Binder design against a DUF4332 domain-containing protein

The target is a DUF4332 domain-containing protein from the Terrabacteria group.

Target sequence: MVENDLAELKGIGPKHAEMLKSIGVDSIKELRHRNAAKLKEMIEGRHGKIVGMSEKTCQTWIDEAKSHAS

Starting binder sequence: SKIHLVADKALDFLQAVVNRAEAELAKGNVSKKDAKKIIKQAYDTGDEVNELLMAGDIQGLKNSVLDTADKLAKYGVVKDLAKTIIKIINAL

Computed backbone of the complex, before any changes:
């Protein structure tokens, strides 16, 4: 099984990676270009209100993706 | 990694707590006041879990979840969930 590279990010666990994949974000390259508020909106649109799915957390993921060397 | 496993289990537990509190409120099995306290605690701990995950602090993450479970065990409608996560976290 080939996992996407999202798991290389410290702040993204398997549950986070699965939710991101469900809305079409399945790589660090894809994630780094997203807007935090829009990302939260897309996840909540598919999954409803999710504990630990704050705009701040989404921004943290995007920031980590932007600083990732790969 | 082990910290990601702990964080995933913690977030699953907290989501179950919110869902249960809302369902039990709708059934009239918990007061509106208590349901709000339970849900607020769950969301606050969820934010803390993500911060501790980012910091790489596995023991702090475990402790935050255990402290939350102890607080929530006082509410009958979520006591079974609280007891279950205590067992899971202590096994990790």
């Amino acid at each position: 099984m080939v996992e996407n590279d999202l798991a290389e990010l410290k702040g993204i666990g398997p549950k986070h990676a699965e939710m991101l994949k469900s809305i079409g974000v399945d790589s660090i390259k894809e994630l780094r270009h997203r807007n935090a508020a829009k990302l939260k909106e897309m996840i909540e649109g598919r999954h409803g209100k999710i504990v630990g799915m704050s705009e701040k957390t989404c921004q943290t993921w995007i920031d980590e993706a932007k600083s990732h060397a790969s | 990694s082990k910290i990601h496993l702990v964080a995933d289990k913690a977030l699953d537990f907290l989501q179950a707590v919110v869902n249960r509190a809302e369902a039990e409120l709708a059934k009239g099995n918990v007061s509106k006041k208590d349901a709000k306290k339970i849900i607020k605690q769950a969301y606050d701990t969820g934010d803390e879990v993500n911060e501790l995950l980012m910091a790489g602090d596995i023991q702090g993450l475990k402790n935050s979840v255990l402290d939350t479970a102890d607080k929530l065990a006082k509410y009958g409608v979520v006591k079974d969930l609280a007891k279950t996560i205590i067992k899971i976290i202590n096994a990790l």

All structures and binding effects here are computed predictions, not measurements.

1. The first candidate carries Q15D, in the binder's first helix, and predicted affinity increases over the starting design. Binder Q15 hydrogen-bonds to the backbone of target V51. The aspartate keeps that bond, rests against V51 and adds a salt bridge to target K15. Elsewhere, binder M54 gains contact with target K10, while binder V18 loses contact with V51. The new charge pair is the likeliest source of the gain, and this candidate becomes the current lead.

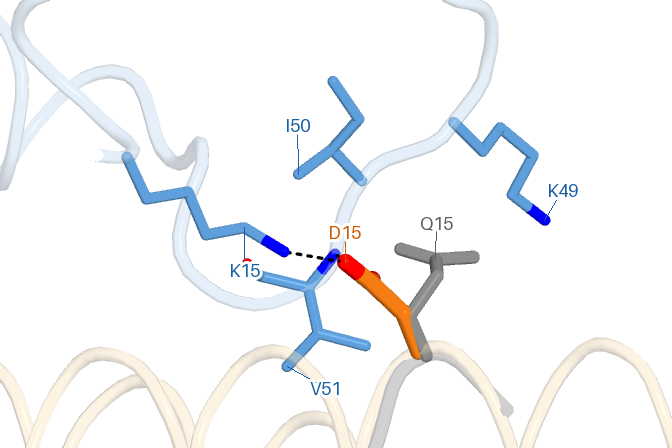
Q15D, with the old side chain in gray, the new one in orange, and target K15, K49, I50 and V51 in blue. These views use one predicted model apiece and draw its polar contacts as dashes; a bond that most other predictions lack is treated as absent in the text.

2. With L11F/D15Q/L53Q/M54V, the design is expected to be a stronger binder than the current lead. In helix 1, F11 lies against target K15 and H16 as the leucine did, but touches G52 in place of V51. Restoring Q15 gives up the salt bridge, keeps the V51 backbone bond and adds contact with target I50. In helix 2, Q53 retains the leucine's contact with target G11 and also hydrogen-bonds to its backbone. V54 only grazes target K10, G11, T60 and E64, where methionine made fuller contact and a backbone bond to K10. Binder H4 also picks up target I12, and binder D47 bonds to target S54. The aromatic ring and the new hydrogen bonds may outweigh the losses, but no single mutation can be credited. All four carry forward in the new lead.

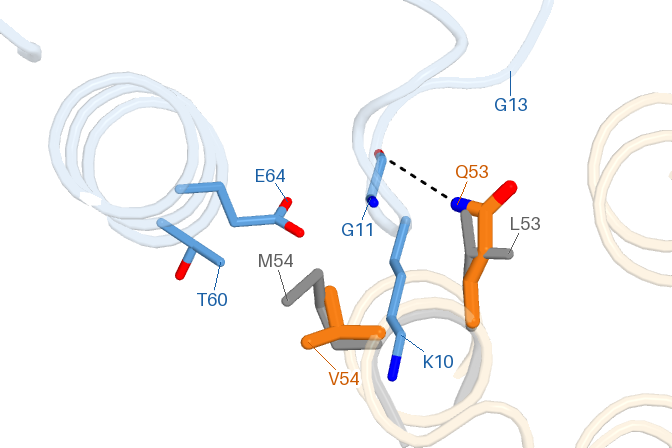
M54V and L53Q, shown with target K10, G11, G13, T60 and E64.

3. Q15L is tried alone, and predicted affinity decreases. The leucine touches target K49 and V51, but its side chain cannot form the hydrogen bond that glutamine makes to the V51 backbone. Binder Q53 also loses its snug fit against target G11, and a new salt bridge from binder E22 to K49 is not enough to compensate. Since glutamine and aspartate both make the backbone bond, position 15 seems to suit a polar side chain. Candidate 2 remains the lead.

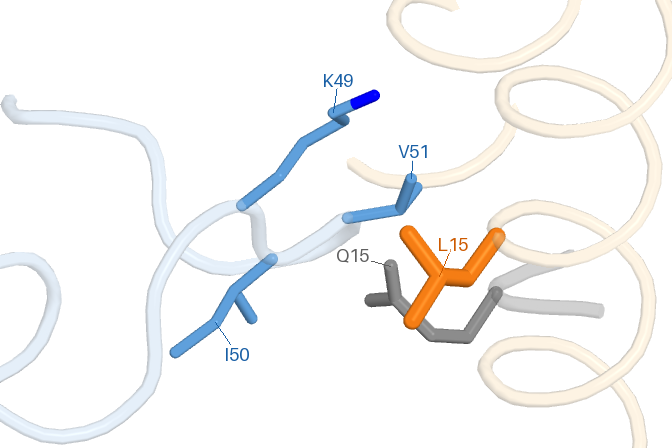
Q15L beside target K49, I50 and V51.

4. The candidate with F11D/D47E is expected to be a much weaker binder. F11 covers target K15, H16 and G52, whereas the short, charged D11 only brushes H16. In helix 2, E47 preserves the hydrogen bond to target S54. Binder D8 loses its bond to the K15 backbone, while binder Q53 gains one to the backbone of target K10. Loss of the ring is the more plausible cause, although the mutations are not tested separately. Neither is kept.

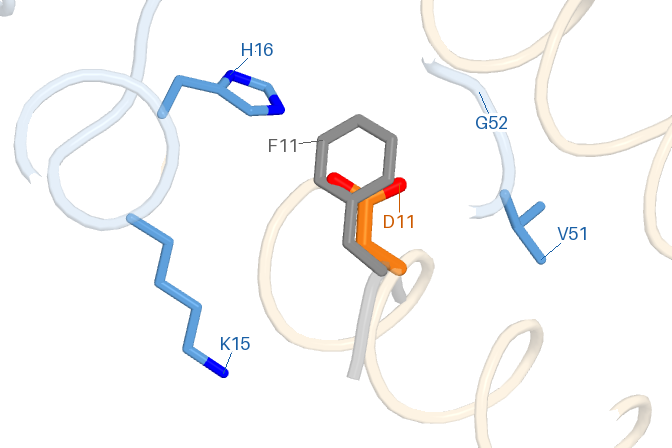
F11D among target K15, H16, V51 and G52.

5. Y43F, in helix 2, leaves predicted affinity essentially unchanged. Both rings sit against target V51, and the phenylalanine also reaches target K49. This suggests that the tyrosine hydroxyl contributes little and that either ring can cover the nonpolar valine. The current lead keeps Y43.

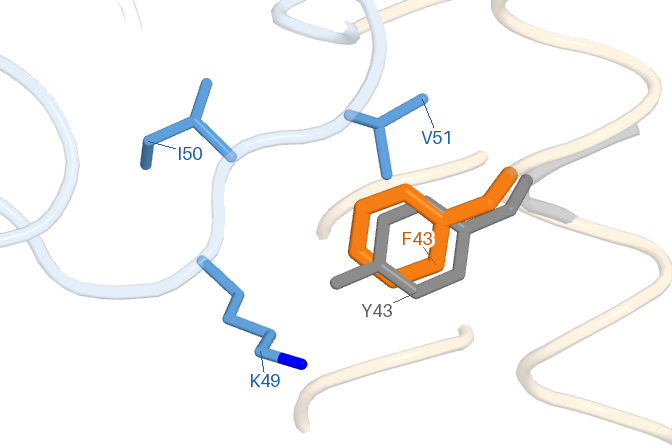
Y43F next to target K49, I50 and V51.

6. Under D12T/L14P/V18M/V54I, predicted affinity decreases sharply. T12 gives up the salt bridge that D12 makes with target K15. P14 still touches target V51, but proline lacks the backbone NH that a helix relies on and may distort helix 1. M18 reaches target K49 as well as V51, and I54 settles against target T60. Meanwhile, binder H4 loses contact with target I12, and the hydrogen bonds from binder D8 to target K15 and from binder D47 to target S54 disappear. Such scattered losses would fit a shifted interface, though the cause is not isolated. The lead is unchanged.

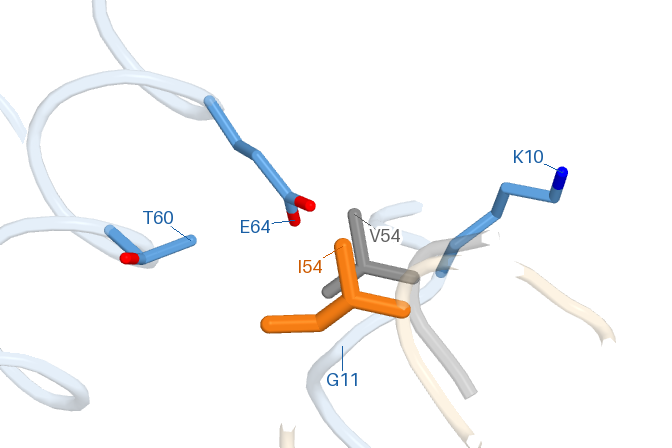
V54I with target K10, G11, T60 and E64.

7. A42L/D47G changes two positions in helix 2 and is expected to give a weaker binder. Residue 42 hardly reaches target V51 as either alanine or leucine. G47 loses the aspartate's hydrogen bond to target S54 and has no lasting contact of its own, and binder F11 slips away from target G52. The missing bond and glycine's low helix propensity are reasonable explanations, but an effect of L42 cannot be excluded. Both mutations are dropped.

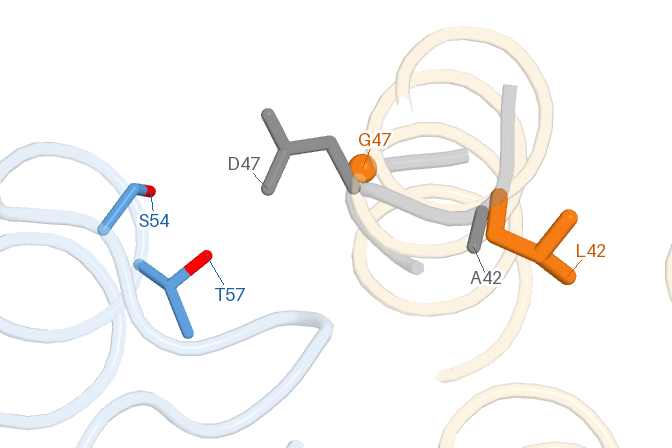
D47G and A42L, with target S54 and T57.

8. The next candidate combines D8L/F11A in helix 1, and predicted affinity decreases greatly. L8 still leans on target K15 but lacks the aspartate's hydrogen bond to its backbone. A11 is too small to maintain the ring's contacts with target K15, H16 and G52. Binder Q53 also moves its backbone bond from target G11 to K10. Each mutation removes an interaction around K15, so either could account for the decline. Candidate 2 stays in place.

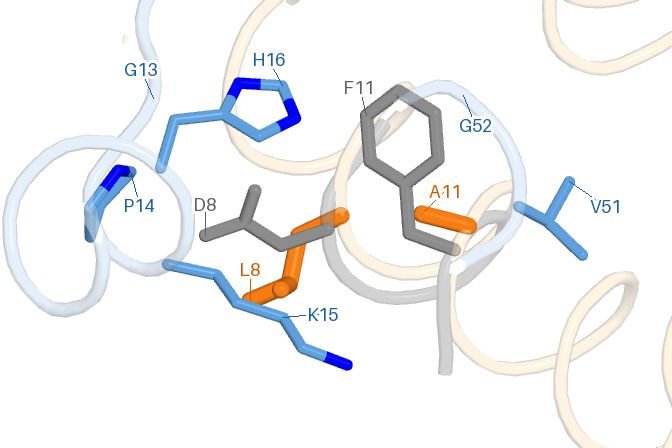
D8L and F11A facing target G13, P14, K15, H16, V51 and G52.

9. H4W/D8W puts two tryptophans into helix 1, and the result is expected to be a far weaker binder. W4 remains against target I12 and G13 but loses the histidine's hydrogen bond to the backbone of target K10. W8 lies on target P14 and K15 without the aspartate's backbone bond. Binder F11 gains contact with target V51, but binder Q53 loses its hold on target G11. Added bulk appears to be a poor substitute for hydrogen bonds along this loop, and the pair is discarded.

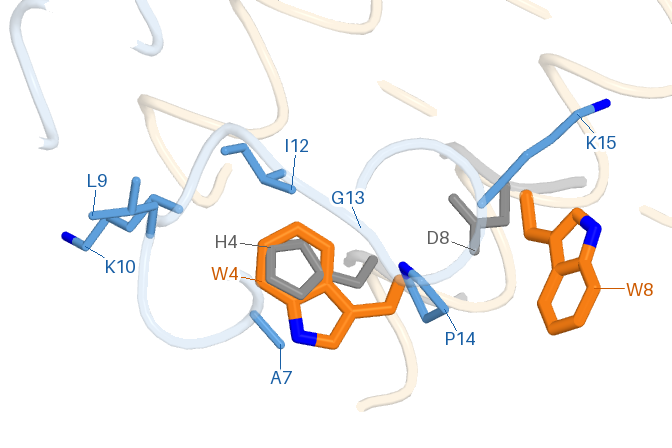
H4W and D8W along target A7, L9, K10, I12, G13, P14 and K15.

10. With F11Q alone, predicted affinity decreases steeply. The glutamine only skims target V51 and G52, giving up the ring's contacts with target K15 and H16. As in candidate 4, binder D8 loses its bond to the K15 backbone and binder Q53 gains one to target K10. This single mutation isolates the importance of position 11, where a flexible polar chain apparently cannot replace a broad hydrophobic surface. The lead retains F11.

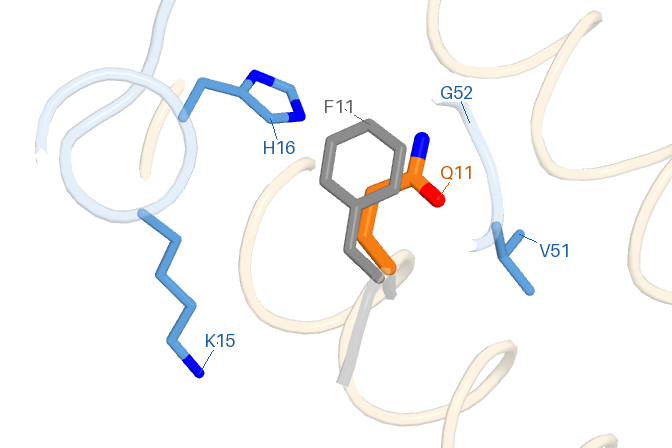
F11Q with target K15, H16, V51 and G52.

11. D8E/F11V/L14A/V54E is expected to produce a much weaker binder. The prediction cannot place this candidate reliably on the target, so there are no new contacts to interpret. In the current lead, D8 bonds to the backbone of target K15, F11 covers target K15, H16 and G52, L14 touches target V51, and V54 sits loosely near target E64. Shrinking two hydrophobic residues and putting an acid near E64 could both be costly, but this is conjecture. None of the mutations is adopted.

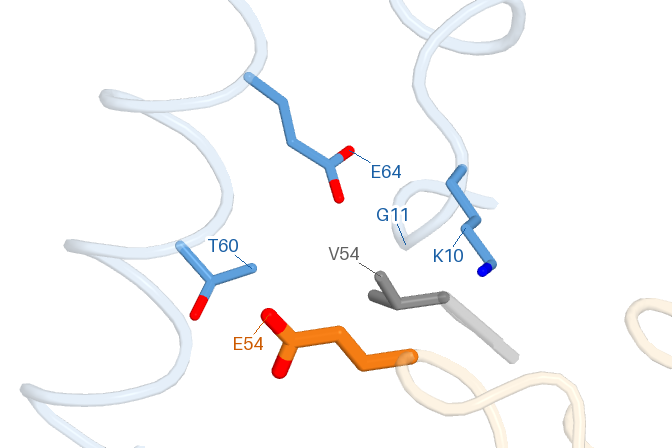
V54E, shown with target K10, G11, T60 and E64.

12. For D12E/Y43H/N50Y/E51D, predicted affinity decreases by a wide margin, and no trustworthy binding arrangement emerges. In the current lead, D12 and E51 form salt bridges with target K15 and K56 respectively, and Y43 rests on target V51. Binder N50 hydrogen-bonds to target T57 and the G52 backbone. A tyrosine may be too large for the asparagine's site, and changing the length of the acids may misalign their charges, but these effects cannot be separated. The lead stays as it is.

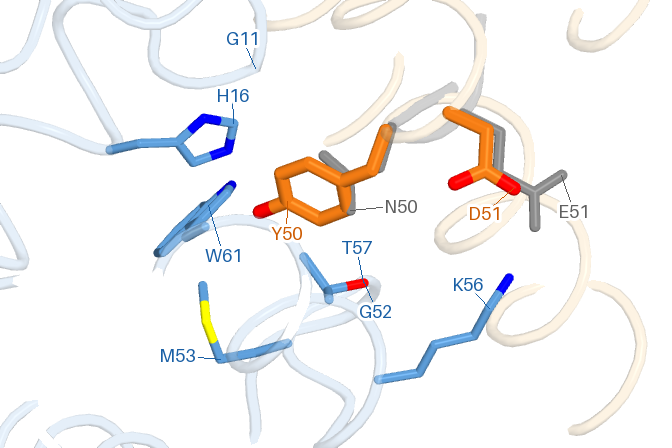
N50Y and E51D with target G11, H16, G52, M53, K56, T57 and W61.

13. The single mutation H4L is expected to make the design a far weaker binder. H4 hydrogen-bonds to the backbone of target K10 and fits against target I12 and G13, whereas leucine makes only glancing contact with them. Binder D8 also loses its bond to target K15, and a new bond from binder Q53 to the K10 backbone does not make up the difference. Taken with the tryptophan in candidate 9, this suggests that the loop favors histidine's combination of a compact ring and hydrogen-bonding nitrogens. H4 is retained.

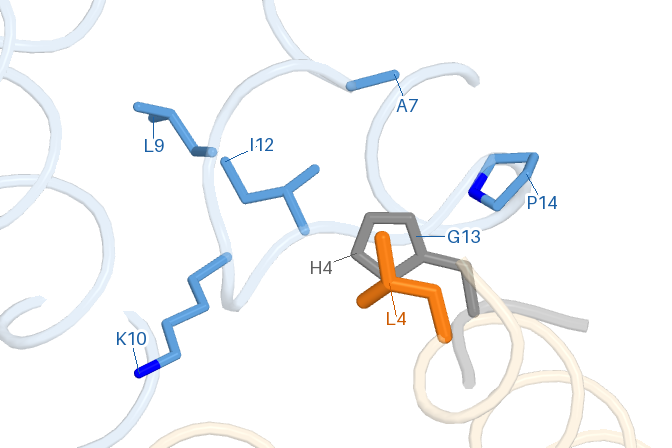
H4L beside target A7, L9, K10, I12, G13 and P14.

14. Q53G removes a side chain from helix 2, and predicted affinity decreases strongly. Q53 lies against target G11 and bonds to its backbone, while G53 scarcely meets target K10 or G11. The bond from binder D8 to target K15 is lost too. A target glycine leaves its backbone accessible, and the binder probably needs a side chain long enough to reach it. Glycine may also loosen the binder's helix. The current lead keeps Q53.

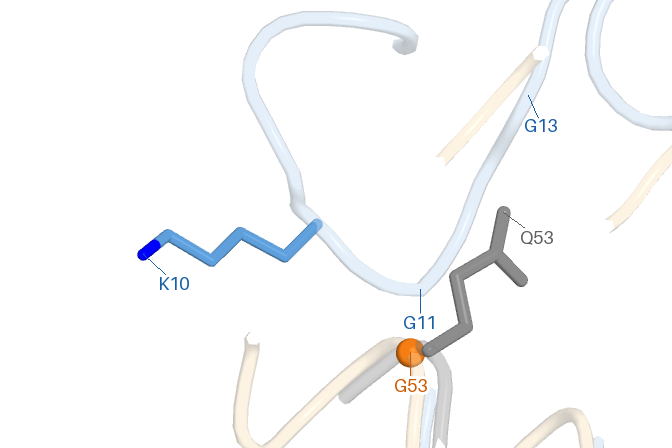
Q53G opposite target K10, G11 and G13.

15. Q15D/I39A changes one position in each of the first two helices, and predicted affinity increases. D15 trades the glutamine's contact with target I50 for contact with V51, keeps the V51 backbone bond and restores the salt bridge to target K15. Binder residue 39 has no persistent target contact before or after. The agreement with candidate 1 points to Q15D as the likely cause, although an indirect effect of I39A is possible. This candidate, with both mutations, becomes the current lead.

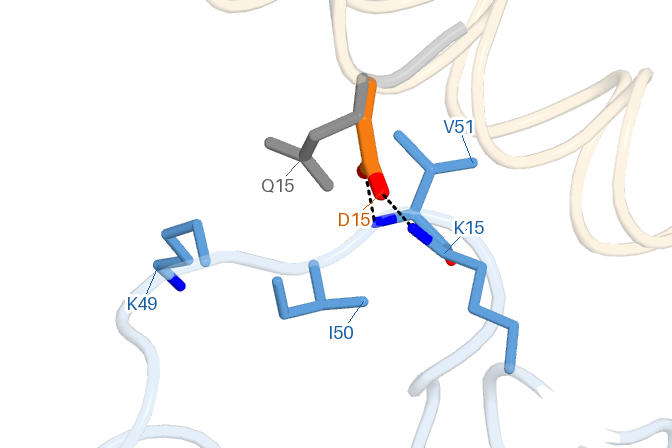
Q15D with target K15, K49, I50 and V51.

16. Relative to the new lead, F11V/E51R is expected to be a much weaker binder. Here F11 spans target K15, H16, V51 and G52, while valine reaches only K15 and H16. R51 loses the glutamate's salt bridge to target K56 and finds no stable partner, as might be expected of a positive charge near a lysine. Binder Q53 shifts its backbone bond from target G11 to K10. The smaller hydrophobic group and the charge reversal may both contribute, and neither is carried forward.

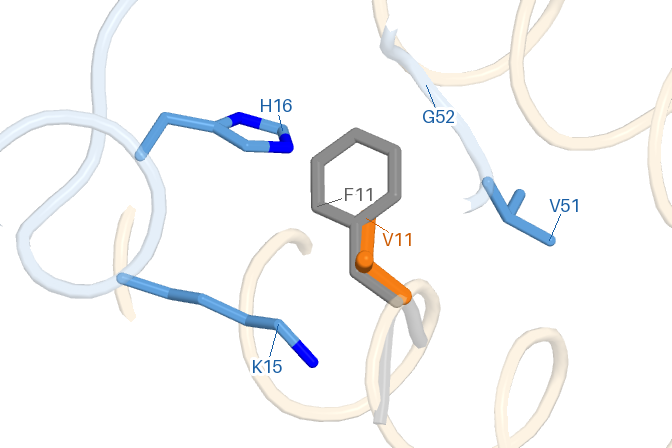
F11V among target K15, H16, V51 and G52.

17. D8G/D12Y replaces two acids in helix 1, and predicted affinity decreases markedly. Both aspartates engage target K15, D8 through a hydrogen bond to its backbone and D12 through a salt bridge. G8 no longer holds the target, and Y12 touches the lysine without pairing with its charge. The large loss probably reflects these missing polar interactions, perhaps with added flexibility from glycine. Candidate 15 remains the lead.

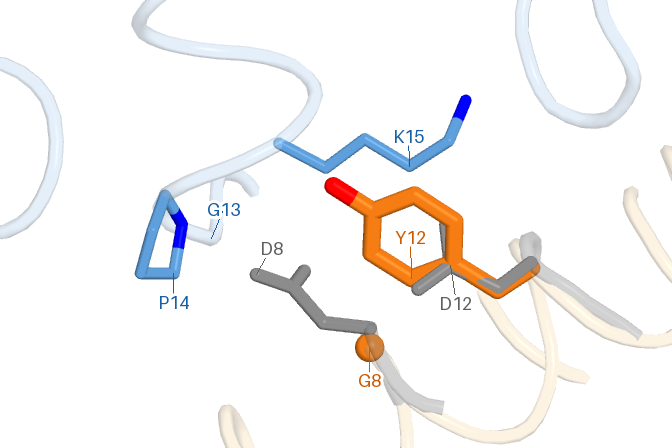
D8G and D12Y near target G13, P14 and K15.

18. With A42E/E51W in helix 2, the design is expected to be a far weaker binder. Its placement on the target is too uncertain for contacts to explain the result. In the current lead, A42 lies at the fringe of target V51, and E51 pairs with target K56. Tryptophan cannot keep that salt bridge, and a glutamate may be poorly suited to the space near V51, but both explanations are tentative. The mutations are not kept.

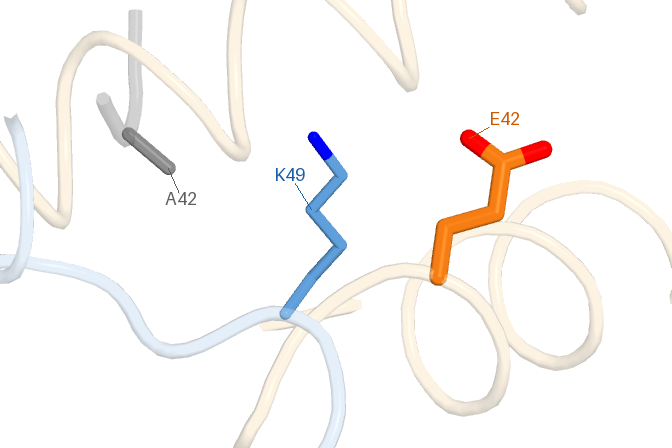
A42E and target K49, with the candidate laid onto the pose of the earlier design.

The best design overall is candidate 15, which differs from the start by L11F/Q15D/I39A/L53Q/M54V. It is expected to be a much stronger binder than the starting design, and its interface is predicted with confidence.

Final binder sequence: SKIHLVADKAFDFLDAVVNRAEAELAKGNVSKKDAKKIAKQAYDTGDEVNELQVAGDIQGLKNSVLDTADKLAKYGVVKDLAKTIIKIINAL

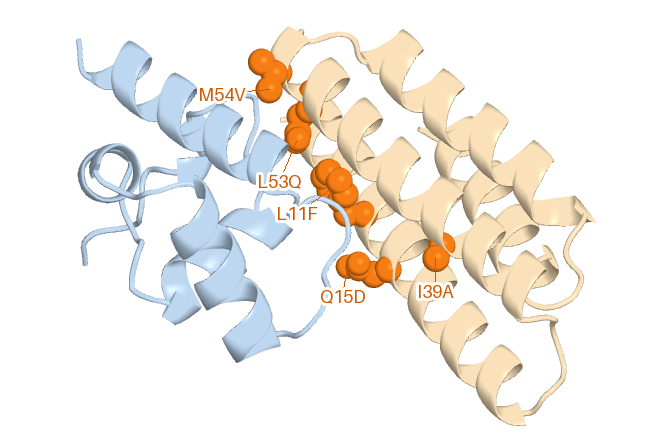
The whole final complex, with the target in pale blue, the binder in pale orange and the side chains that differ from the start as orange spheres.

The predictions favor a binder that places a large hydrophobic side chain between target K15/H16 and V51/G52 and surrounds it with well-matched polar groups. Phenylalanine at binder position 11 fills that role in the best design, and every candidate that replaces it with a smaller or polar residue fares far worse. Around target K15, the preference is for acids, with binder D12 and D15 pairing with its charge and D8 bonding to its backbone. The evidence is most direct for D15, since the other two change only alongside further mutations.

The target loop from L9 to G13 favors side chains that hydrogen-bond to its backbone, namely a compact histidine at binder position 4 and a glutamine at 53. Along helix 2, the favored design also keeps D47 bonded to target S54, N50 against target T57 and E51 paired with target K56, although none of these is tested alone. Binder L14 and an aromatic residue at 43 cover target V51, with tyrosine and phenylalanine doing about equally well.

The predictions argue against shrinking the ring at binder position 11 and against trading the hydrogen-bonding residues at 4, 8 and 15 for hydrophobic bulk. They also disfavor candidates that remove the acids facing target K15 and K56, or that put glycine or proline into the binder's contacting helices.